A lone tryptophan sits among the hydrophobic strand residues of this binding site, with charged side chains nearby and a helical patch completing the surface. The target is an XRE family transcriptional regulator from Hyphomicrobiales, and the binder is a 77-residue miniprotein with two helices. Every structure and outcome here comes from computer prediction, and none has been measured.

Target sequence: MSETGQTDSAKTAARAADTLGLRLRQLRQDQEMSIAALAKRSGVPASTISKIENGLLKPSLVNAINLATALDANLGFLLDRTRTRHARYSVVRRNQRGRRSFPEMALVLEDLSSGFVPGLLESRIGTIGPGSHSGEEYMTHPGEELAHVLAGRLTYDIDGSVVEIGQGDSLHFGSDTPHRWYNDGDAPAEVLWVFSDGLSF

Starting binder: SLIDHYEYRMYNIERRIERLTPKFELYAEYVLSGENEDDVKLLIELFGEEFEKEYKEYLKTLEKYLKEKEKRRKEEQ

Predicted complex (target, then binder):
Amino acid sequence: MSETGQTDSAKTAARAADTLGLRLRQLRQDQEMSIAALAKRSGVPASTISKIENGLLKPSLVNAINLATALDANLGFLLDRTRTRHARYSVVRRNQRGRRSFPEMALVLEDLSSGFVPGLLESRIGTIGPGSHSGEEYMTHPGEELAHVLAGRLTYDIDGSVVEIGQGDSLHFGSDTPHRWYNDGDAPAEVLWVFSDGLSF
Amino acid sequence: SLIDHYEYRMYNIERRIERLTPKFELYAEYVLSGENEDDVKLLIELFGEEFEKEYKEYLKTLEKYLKEKEKRRKEEQ
């Protein structure tokens, strides 16, 4: 059976750093590029590249970016974040949703399409207990937000305009508008949230 | 309590940063640690002022989160 590595995050990070050097060497060698040539293109010293490839040094973020750029490579692949060939679709089954709970907020979020590439949309189901709210301060962020109520009711305050939405209703707005939400009813609300963002990379 | 609200705000910022590329998830955690000013400067150059705004809001929220956690720890003593 497999050698159990462990479960603690420090050991996971150490293993990721150990394999980074192998991936860097593979990418460089696939392009028939010497360490000296990579150093010239990346601005990272050749001795630093050698130490990274041999697992003797964890690269700084700047070095990792410069190396990935010089190799015309995906930064996530180099940093042990796998990038697989993109499928035309993905399915997230109800019992396989990623889940994050905020118990003192009476809020549970369930991911619907996390990890899909290119990832222009994010969607989740929110289960929002009575009295729950997004916080006292308005939120602003780039992009757009759509909230569709599957059960119960949810109230938004959008820059001072109070809008209540109930089962079957949809609210759509630009997220750079100050907004907050709350459930001032006496029953849980279930909401489908869809986000896009305006961040350009 | 305020702890969950600060966690919720930070979680949403992390998800917004990560949505653009899958590789950024590992990177976002490293960058958002706040320990590497030169690295953050480079990322702002690469990804623009919108990234800088999210980064600053994350650090501000993290500061509030840590203060609230310490307050709760003292109350438990």

Each round mutates the incumbent, the best design so far, and is judged against it. Mutations always refer to the binder.

Q: What does H5S+N12Q do to predicted binding?

A: It weakens it sharply. In the incumbent's first helix, His5 rests against target Met105 and the His133–Gly135 loop, hydrogen-bonding to His133, while Asn12 hydrogen-bonds to target Arg124. The variant cannot be placed confidently, so its contacts are unknown. Serine may be too small or glutamine too long. Neither is kept.

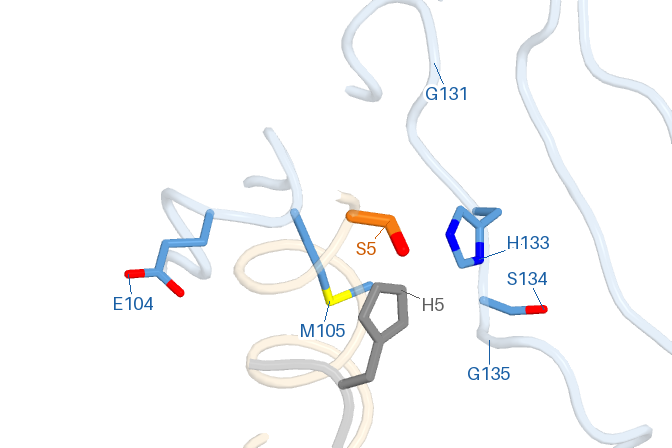
H5S, overlaid on the earlier pose near target Met105 and His133, with the old side chain gray, the new one orange and target residues blue. In every panel, a dashed line is a polar contact in that particular model; some don't hold up in repeat predictions, and the text doesn't count them.

Q: Were the binder to carry L43A+K64E, how would it be expected to fare?

A: Worse than the incumbent, which stays. In the second helix, Leu43 leans on target Leu61, which alanine only grazes. Lys64 forms a salt bridge with target Glu137, and glutamate forfeits it. Either loss could be responsible.

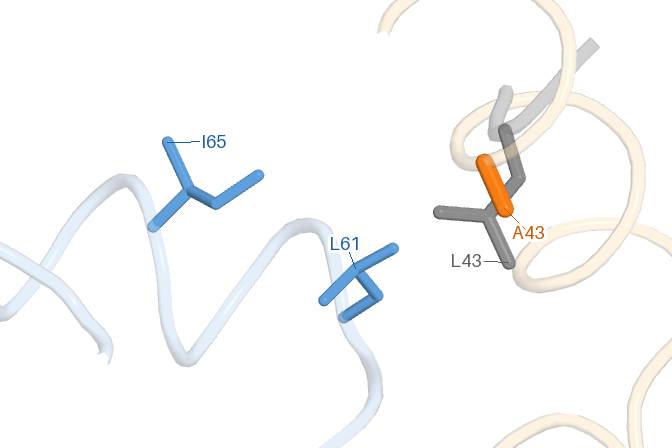
L43A beside target Leu61 and Ile65.

Q: Does E76K make this a weaker binder in the model?

A: No, just an equivalent one. Position 76, at the end of the second helix, makes no lasting contact with the target with either charge. The incumbent stays.

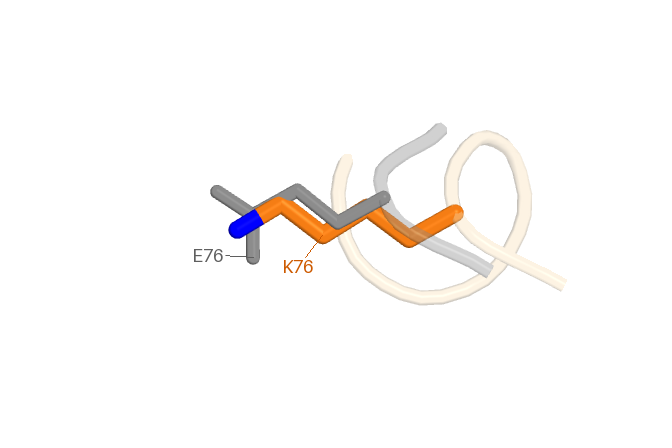
E76K, with no target residue close enough to draw.

Q: With L59F+E76K, is the binder predicted to become less sticky?

A: No, it becomes stickier, and this is the new incumbent. Neither second-helix position engages the target, before or after, but the binder resettles. Its Lys23 pairs with target Asp197 and its Leu26 meets target Gly76 and Asp80, while some second-helix contacts with the target's helical patch lapse. Since E76K alone is neutral, Phe59 is the likely cause, perhaps by altering the binder's internal packing.

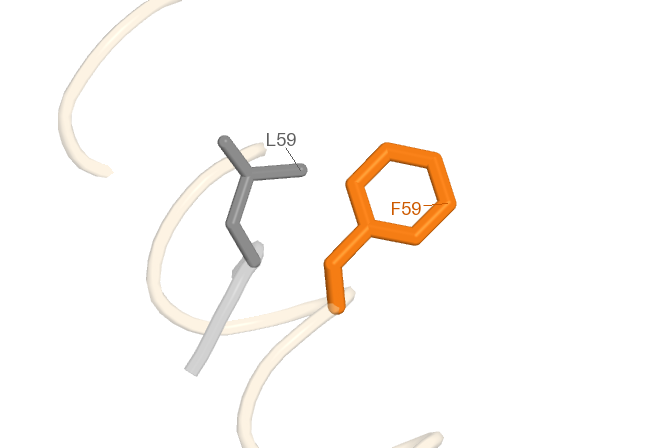
L59F, with the old binder overlaid on the new pose and no target residue close enough to draw.

Q: Does R19E+L43A reduce the binder's modelled hold on the target?

A: Yes, and both are dropped. Arg19, in the first helix, forms a salt bridge with target Glu122, whereas glutamate sets one negative charge beside another. Position 43 now only brushes target Leu61 as either leucine or alanine, so repulsion is the more plausible explanation.

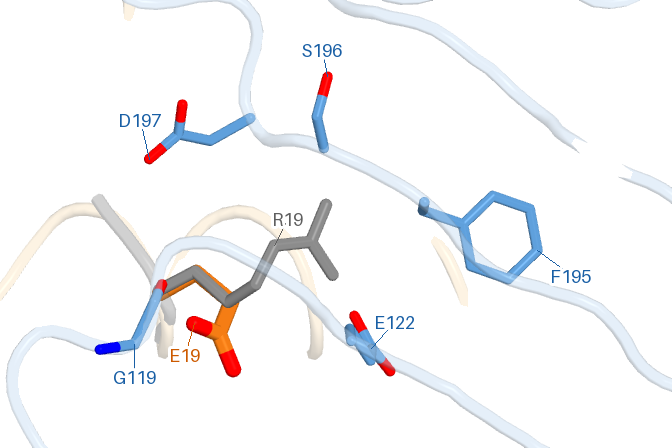
R19E near target Glu122 and Asp197.

Q: Does E57K do anything to predicted binding at all?

A: Yes, it weakens it greatly and is discarded. The swap looks attractive: Glu57, in the second helix, lies near the like-charged target Glu137, and lysine instead hydrogen-bonds to the backbone of target Thr140. But the binder moves, parting its Lys23 from target Asp197 and its Leu26 from target Gly76. These distant losses may outweigh the local gain.

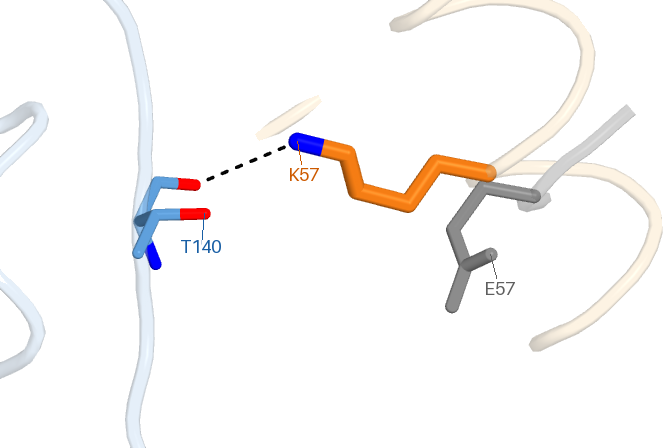
E57K near target Thr140, with the old binder overlaid on the new pose.

Q: What is H5Q+Y8F expected to do to binding?

A: Nothing notable, so the incumbent stays. Gln5 gives up histidine's hydrogen bonds to target His133 but still lies against target Met105. Phe8 loses tyrosine's hydrogen bond to target Trp181, yet fills the same pocket of Phe102, Met105, Leu107, Leu109 and Trp181. Packing seems to matter more here than those bonds.

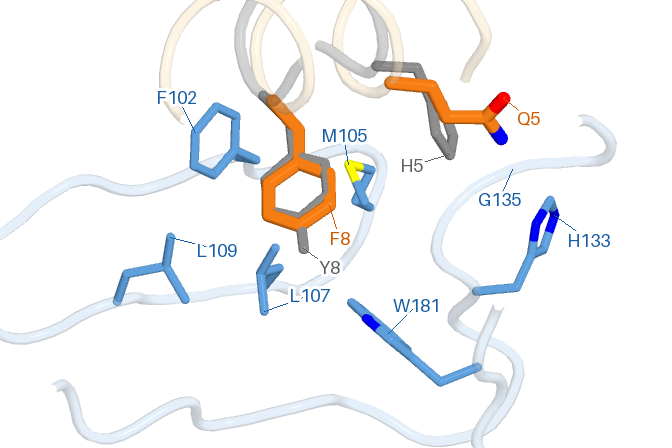
Y8F and H5Q among target Phe102, Met105, His133 and Trp181.

Q: How would a binder carrying Y8F+L26D be predicted to compare with the incumbent?

A: Far worse, and it is set aside. Phe8 again fills its pocket without the hydrogen bond. Leu26, in the first helix, touches target Gly76 and Asp80, but aspartate lets go. The binder shifts, its Lys23 leaving target Asp197 and its Tyr27 leaving target Leu75 and Phe201. Having seen Phe8 tolerated, one suspects Asp26, an acid poorly suited to a spot beside target Asp80.

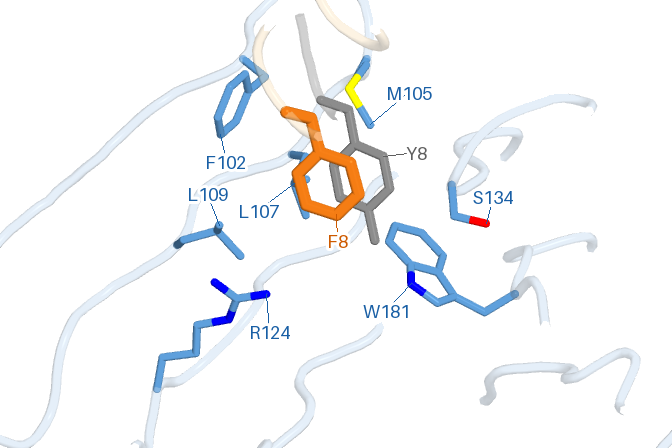
Y8F near target Phe102, Leu107 and Trp181, with the old binder overlaid on the new pose.

Q: Is the R19Q+L46I variant a weaker binder by prediction?

A: No, it is about equal, and the incumbent stays. Gln19 trades the salt bridge to target Glu122 for a hydrogen bond to the target's Gly119 backbone and contact with Asp197. In the second helix, Ile46 meets target Phe201 just as leucine does. Position 19 apparently can manage without a positive charge.

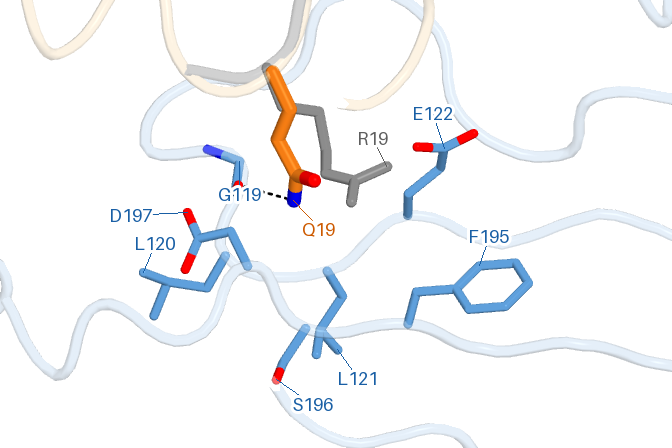
R19Q near target Gly119, Glu122 and Asp197.

Q: With E7D+R16F, does the modelled binder become less sticky?

A: Yes, much less, so neither is kept. In the first helix, the shorter Asp7 still touches target Phe102 but misses Glu7's salt bridge to target Arg100. Arg16 lies against target His141, whereas phenylalanine only skims target Pro142. Binder Lys64 and Arg72 also lose their salt bridges to target Glu137 and Glu104. The blame cannot be divided.

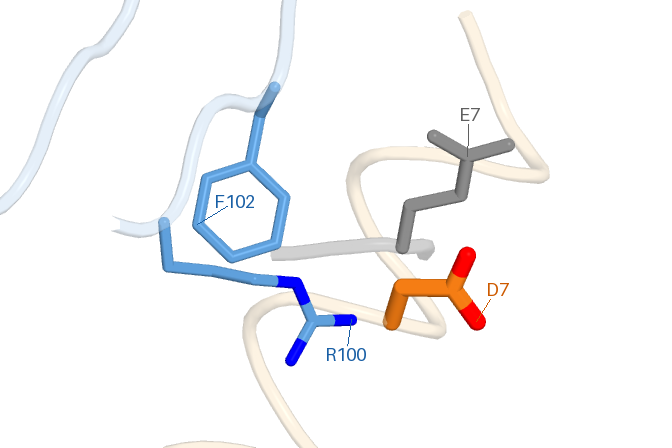
E7D beside target Arg100 and Phe102.

Q: Does L20M loosen the predicted hold?

A: Yes, and the incumbent stays. Methionine, in the first helix, settles against target Leu199, which leucine hardly reaches. However, the binder repositions and loses the links from its Lys23, Leu26 and Tyr27 to target Asp197, Asp80 and Phe201, respectively. The new contact seems to come at their expense.

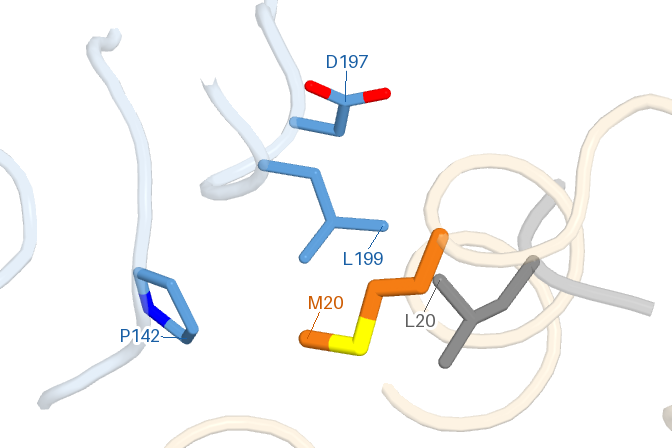
L20M near target Pro142, Asp197 and Leu199, with the old binder overlaid on the new pose.

Q: Does D39V have any effect on computed binding?

A: Yes, it weakens it and is dropped. Asp39, in the second helix, sits against target Ser60 and Leu61 and hydrogen-bonds to the Leu61 backbone. Valine's side chain cannot make that bond and loses touch with the target as the binder shifts. Aspartate probably acts as a polar anchor.

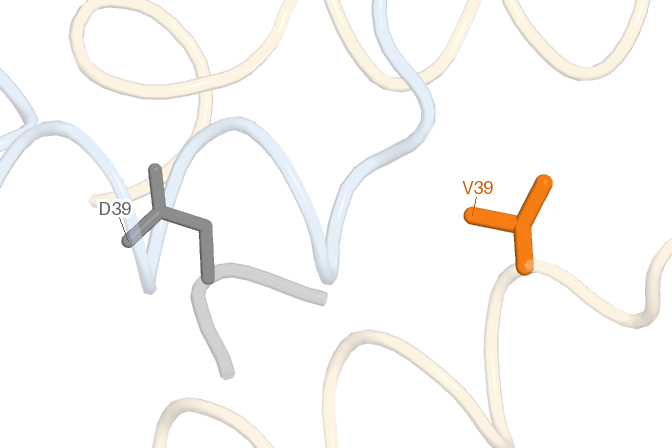
D39V, with the old binder overlaid on the new pose and no target residue close enough to draw.

Q: What does P22D do to binding in the model?

A: It strengthens it, giving a new incumbent. Pro22, within the first helix, has no stable target contact, while aspartate meets target Val117. Binder Tyr11 also gains a hydrogen bond to target Asp111, and binder Leu26 reaches target Pro118. Proline lacks the backbone hydrogen that helices use for bonding, so its removal may help as much as aspartate's arrival.

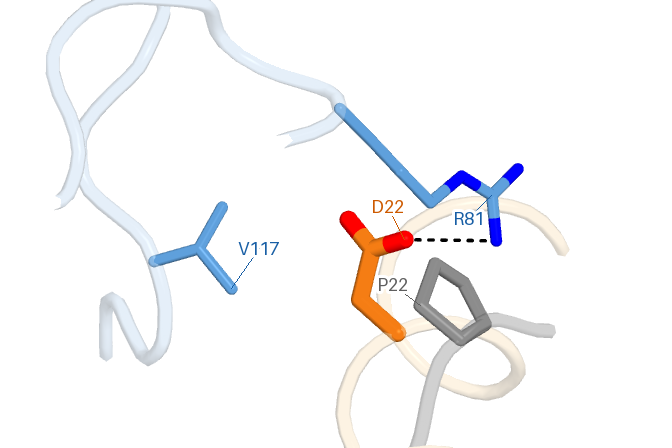
P22D near target Arg81 and Val117.

Q: Were the binder to carry H5D+T21V, what would the forecast be?

A: Worse than the incumbent, which stays. Asp5 touches only target Gly135, giving up histidine's contact with Met105 and its bonds to His133. Position 21, also in the first helix, stays clear of the target as threonine or valine. Gln5 keeps the Met105 contact and is tolerated, so losing it is a plausible cause.

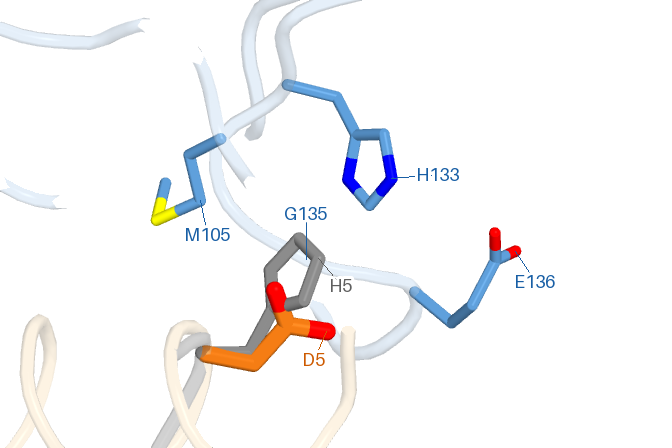
H5D near target Met105, His133 and Gly135, with the old binder overlaid on the new pose.

Q: Does L42I+E50A make for a weaker predicted binder?

A: No, a stronger one, which becomes the incumbent. In the second helix, Ile42 nestles against target Leu61 and Val62, where leucine has no dependable contact. Ala50 withdraws from target Leu199 and Phe201, nonpolar neighbours that may ill suit glutamate. Binder Leu26, Glu29 and Tyr30 gain contacts with target Leu79, Arg83 and Leu61, respectively. Either mutation, or both, could account for the gain.

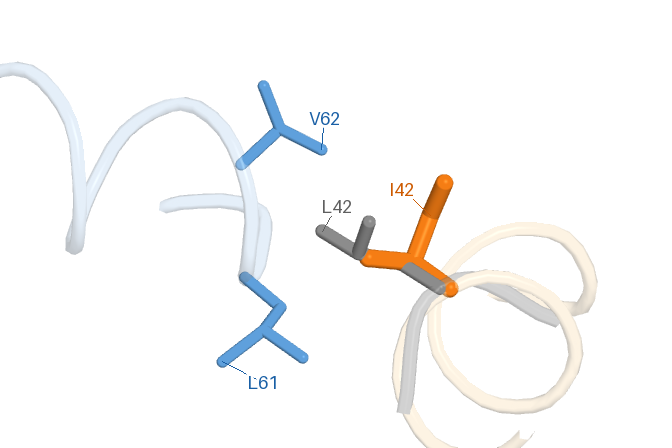
L42I beside target Leu61 and Val62, with the old binder overlaid on the new pose.

Q: With I42K, is the binder expected to become less sticky?

A: No, it is about equally sticky, and Ile42 stays. Lysine touches the same target residues, Leu61 and Val62, presumably through its hydrocarbon stem, and binder Glu29 gains a salt bridge to target Arg85. Branching appears unnecessary here.

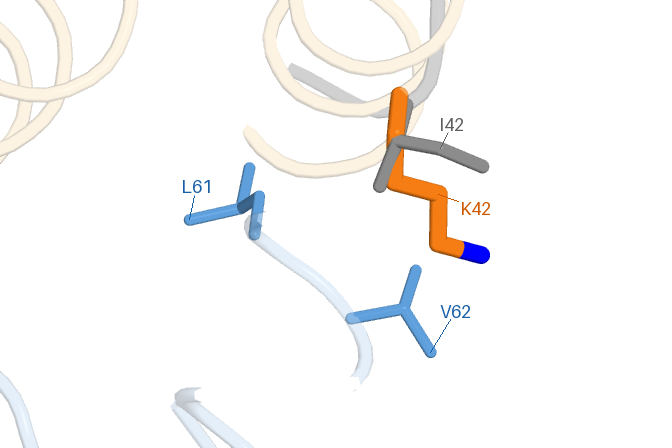
I42K beside target Leu61 and Val62.

Q: Does Y11H+E54Y reduce the computed hold on the target?

A: Yes, so neither is kept. In the first helix, His11 retains target Arg100 and Phe102 but loses tyrosine's contact with Leu109 and hydrogen bond to Asp111. Position 54, in the second helix, only skirts the target either way. Binder Arg19 also loses its salt bridge to target Glu122. Histidine's shorter reach is the likelier culprit, though it is not tested alone.

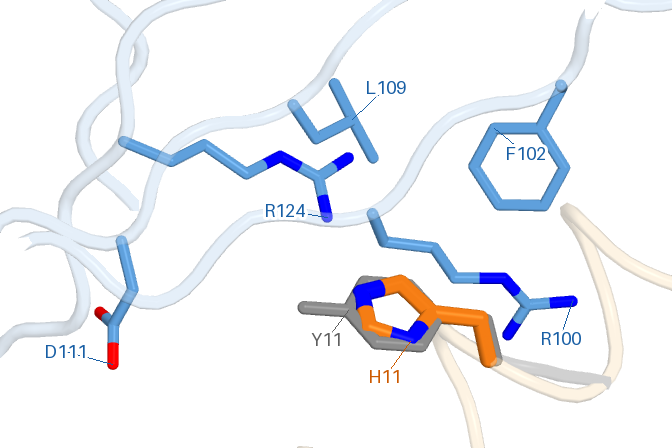
Y11H near target Arg100, Phe102, Leu109 and Asp111.

Q: Does E7D+R19K change predicted binding at all?

A: Yes, it weakens it, and the incumbent stays. This time Asp7 preserves the salt bridge to target Arg100. Lys19 bonds to the target backbone at Gly119 and Leu121 instead of pairing with Glu122, and binder Tyr30 and Val31 leave target Leu61. Gln19 does without that pairing at no evident cost, so the local contacts do not fully explain this result.

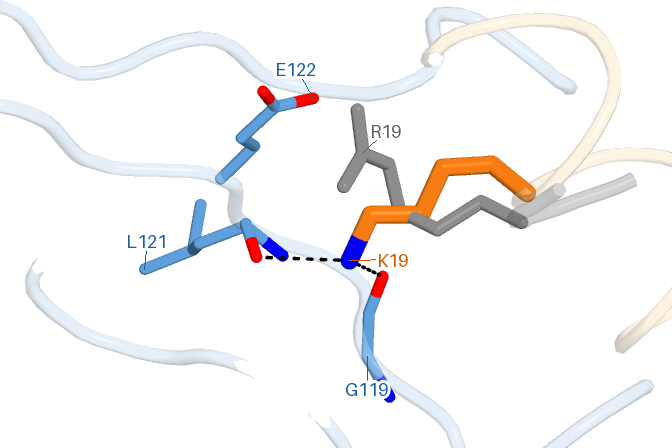
R19K near target Gly119, Leu121 and Glu122.

The best design overall comes from round 15 and carries P22D+L42I+E50A+L59F+E76K. It is predicted to bind far better than the starting binder, with a confidently modelled interface.

Final binder: SLIDHYEYRMYNIERRIERLTDKFELYAEYVLSGENEDDVKILIELFGEAFEKEYKEYFKTLEKYLKEKEKRRKEKQ

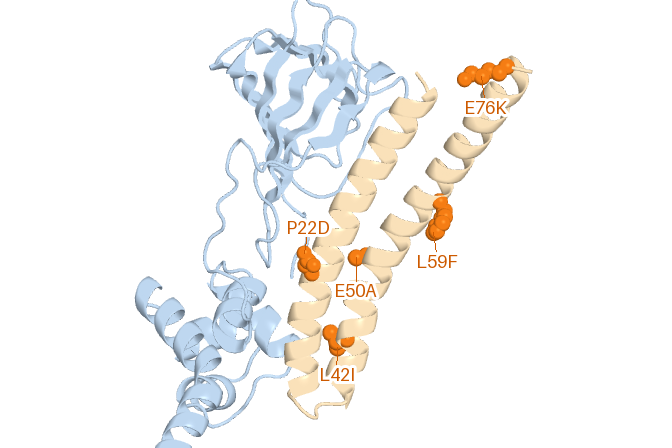
The final complex, with the target pale blue, the binder pale orange and side chains that differ from the start as orange spheres.

The predictions favor a first helix that fills the target's hydrophobic strand surface. That means an aromatic ring at binder position 8 beside target Trp181, histidine or glutamine at 5 reaching target Met105, and tyrosine at 11 spanning to target Asp111. Around these, the best design pairs its Glu7 with target Arg100 and its Arg15 and Arg19 with target Glu122, and retains Asn12 and Arg16. Glutamine also appears acceptable at 19.

Farther along, the predictions favor aspartate over proline at binder position 22, and designs in which Lys23 reaches target Asp197 while Leu26 and Tyr27 rest on the target helix around Gly76. The second helix is best served by Asp39 bonding to the backbone of target Leu61, isoleucine or lysine at 42, and Phe59 away from the interface; the best design also has Ala50 and keeps Leu43 and Lys64.

Variants with an acid at binder position 5, 19, 26 or 64 all fare worse in the model, though each carries a second mutation. Met20, Val39 and Lys57 are each disfavored alone, and Met20 and Lys57 show that an appealing new contact can come with a shift that undoes others.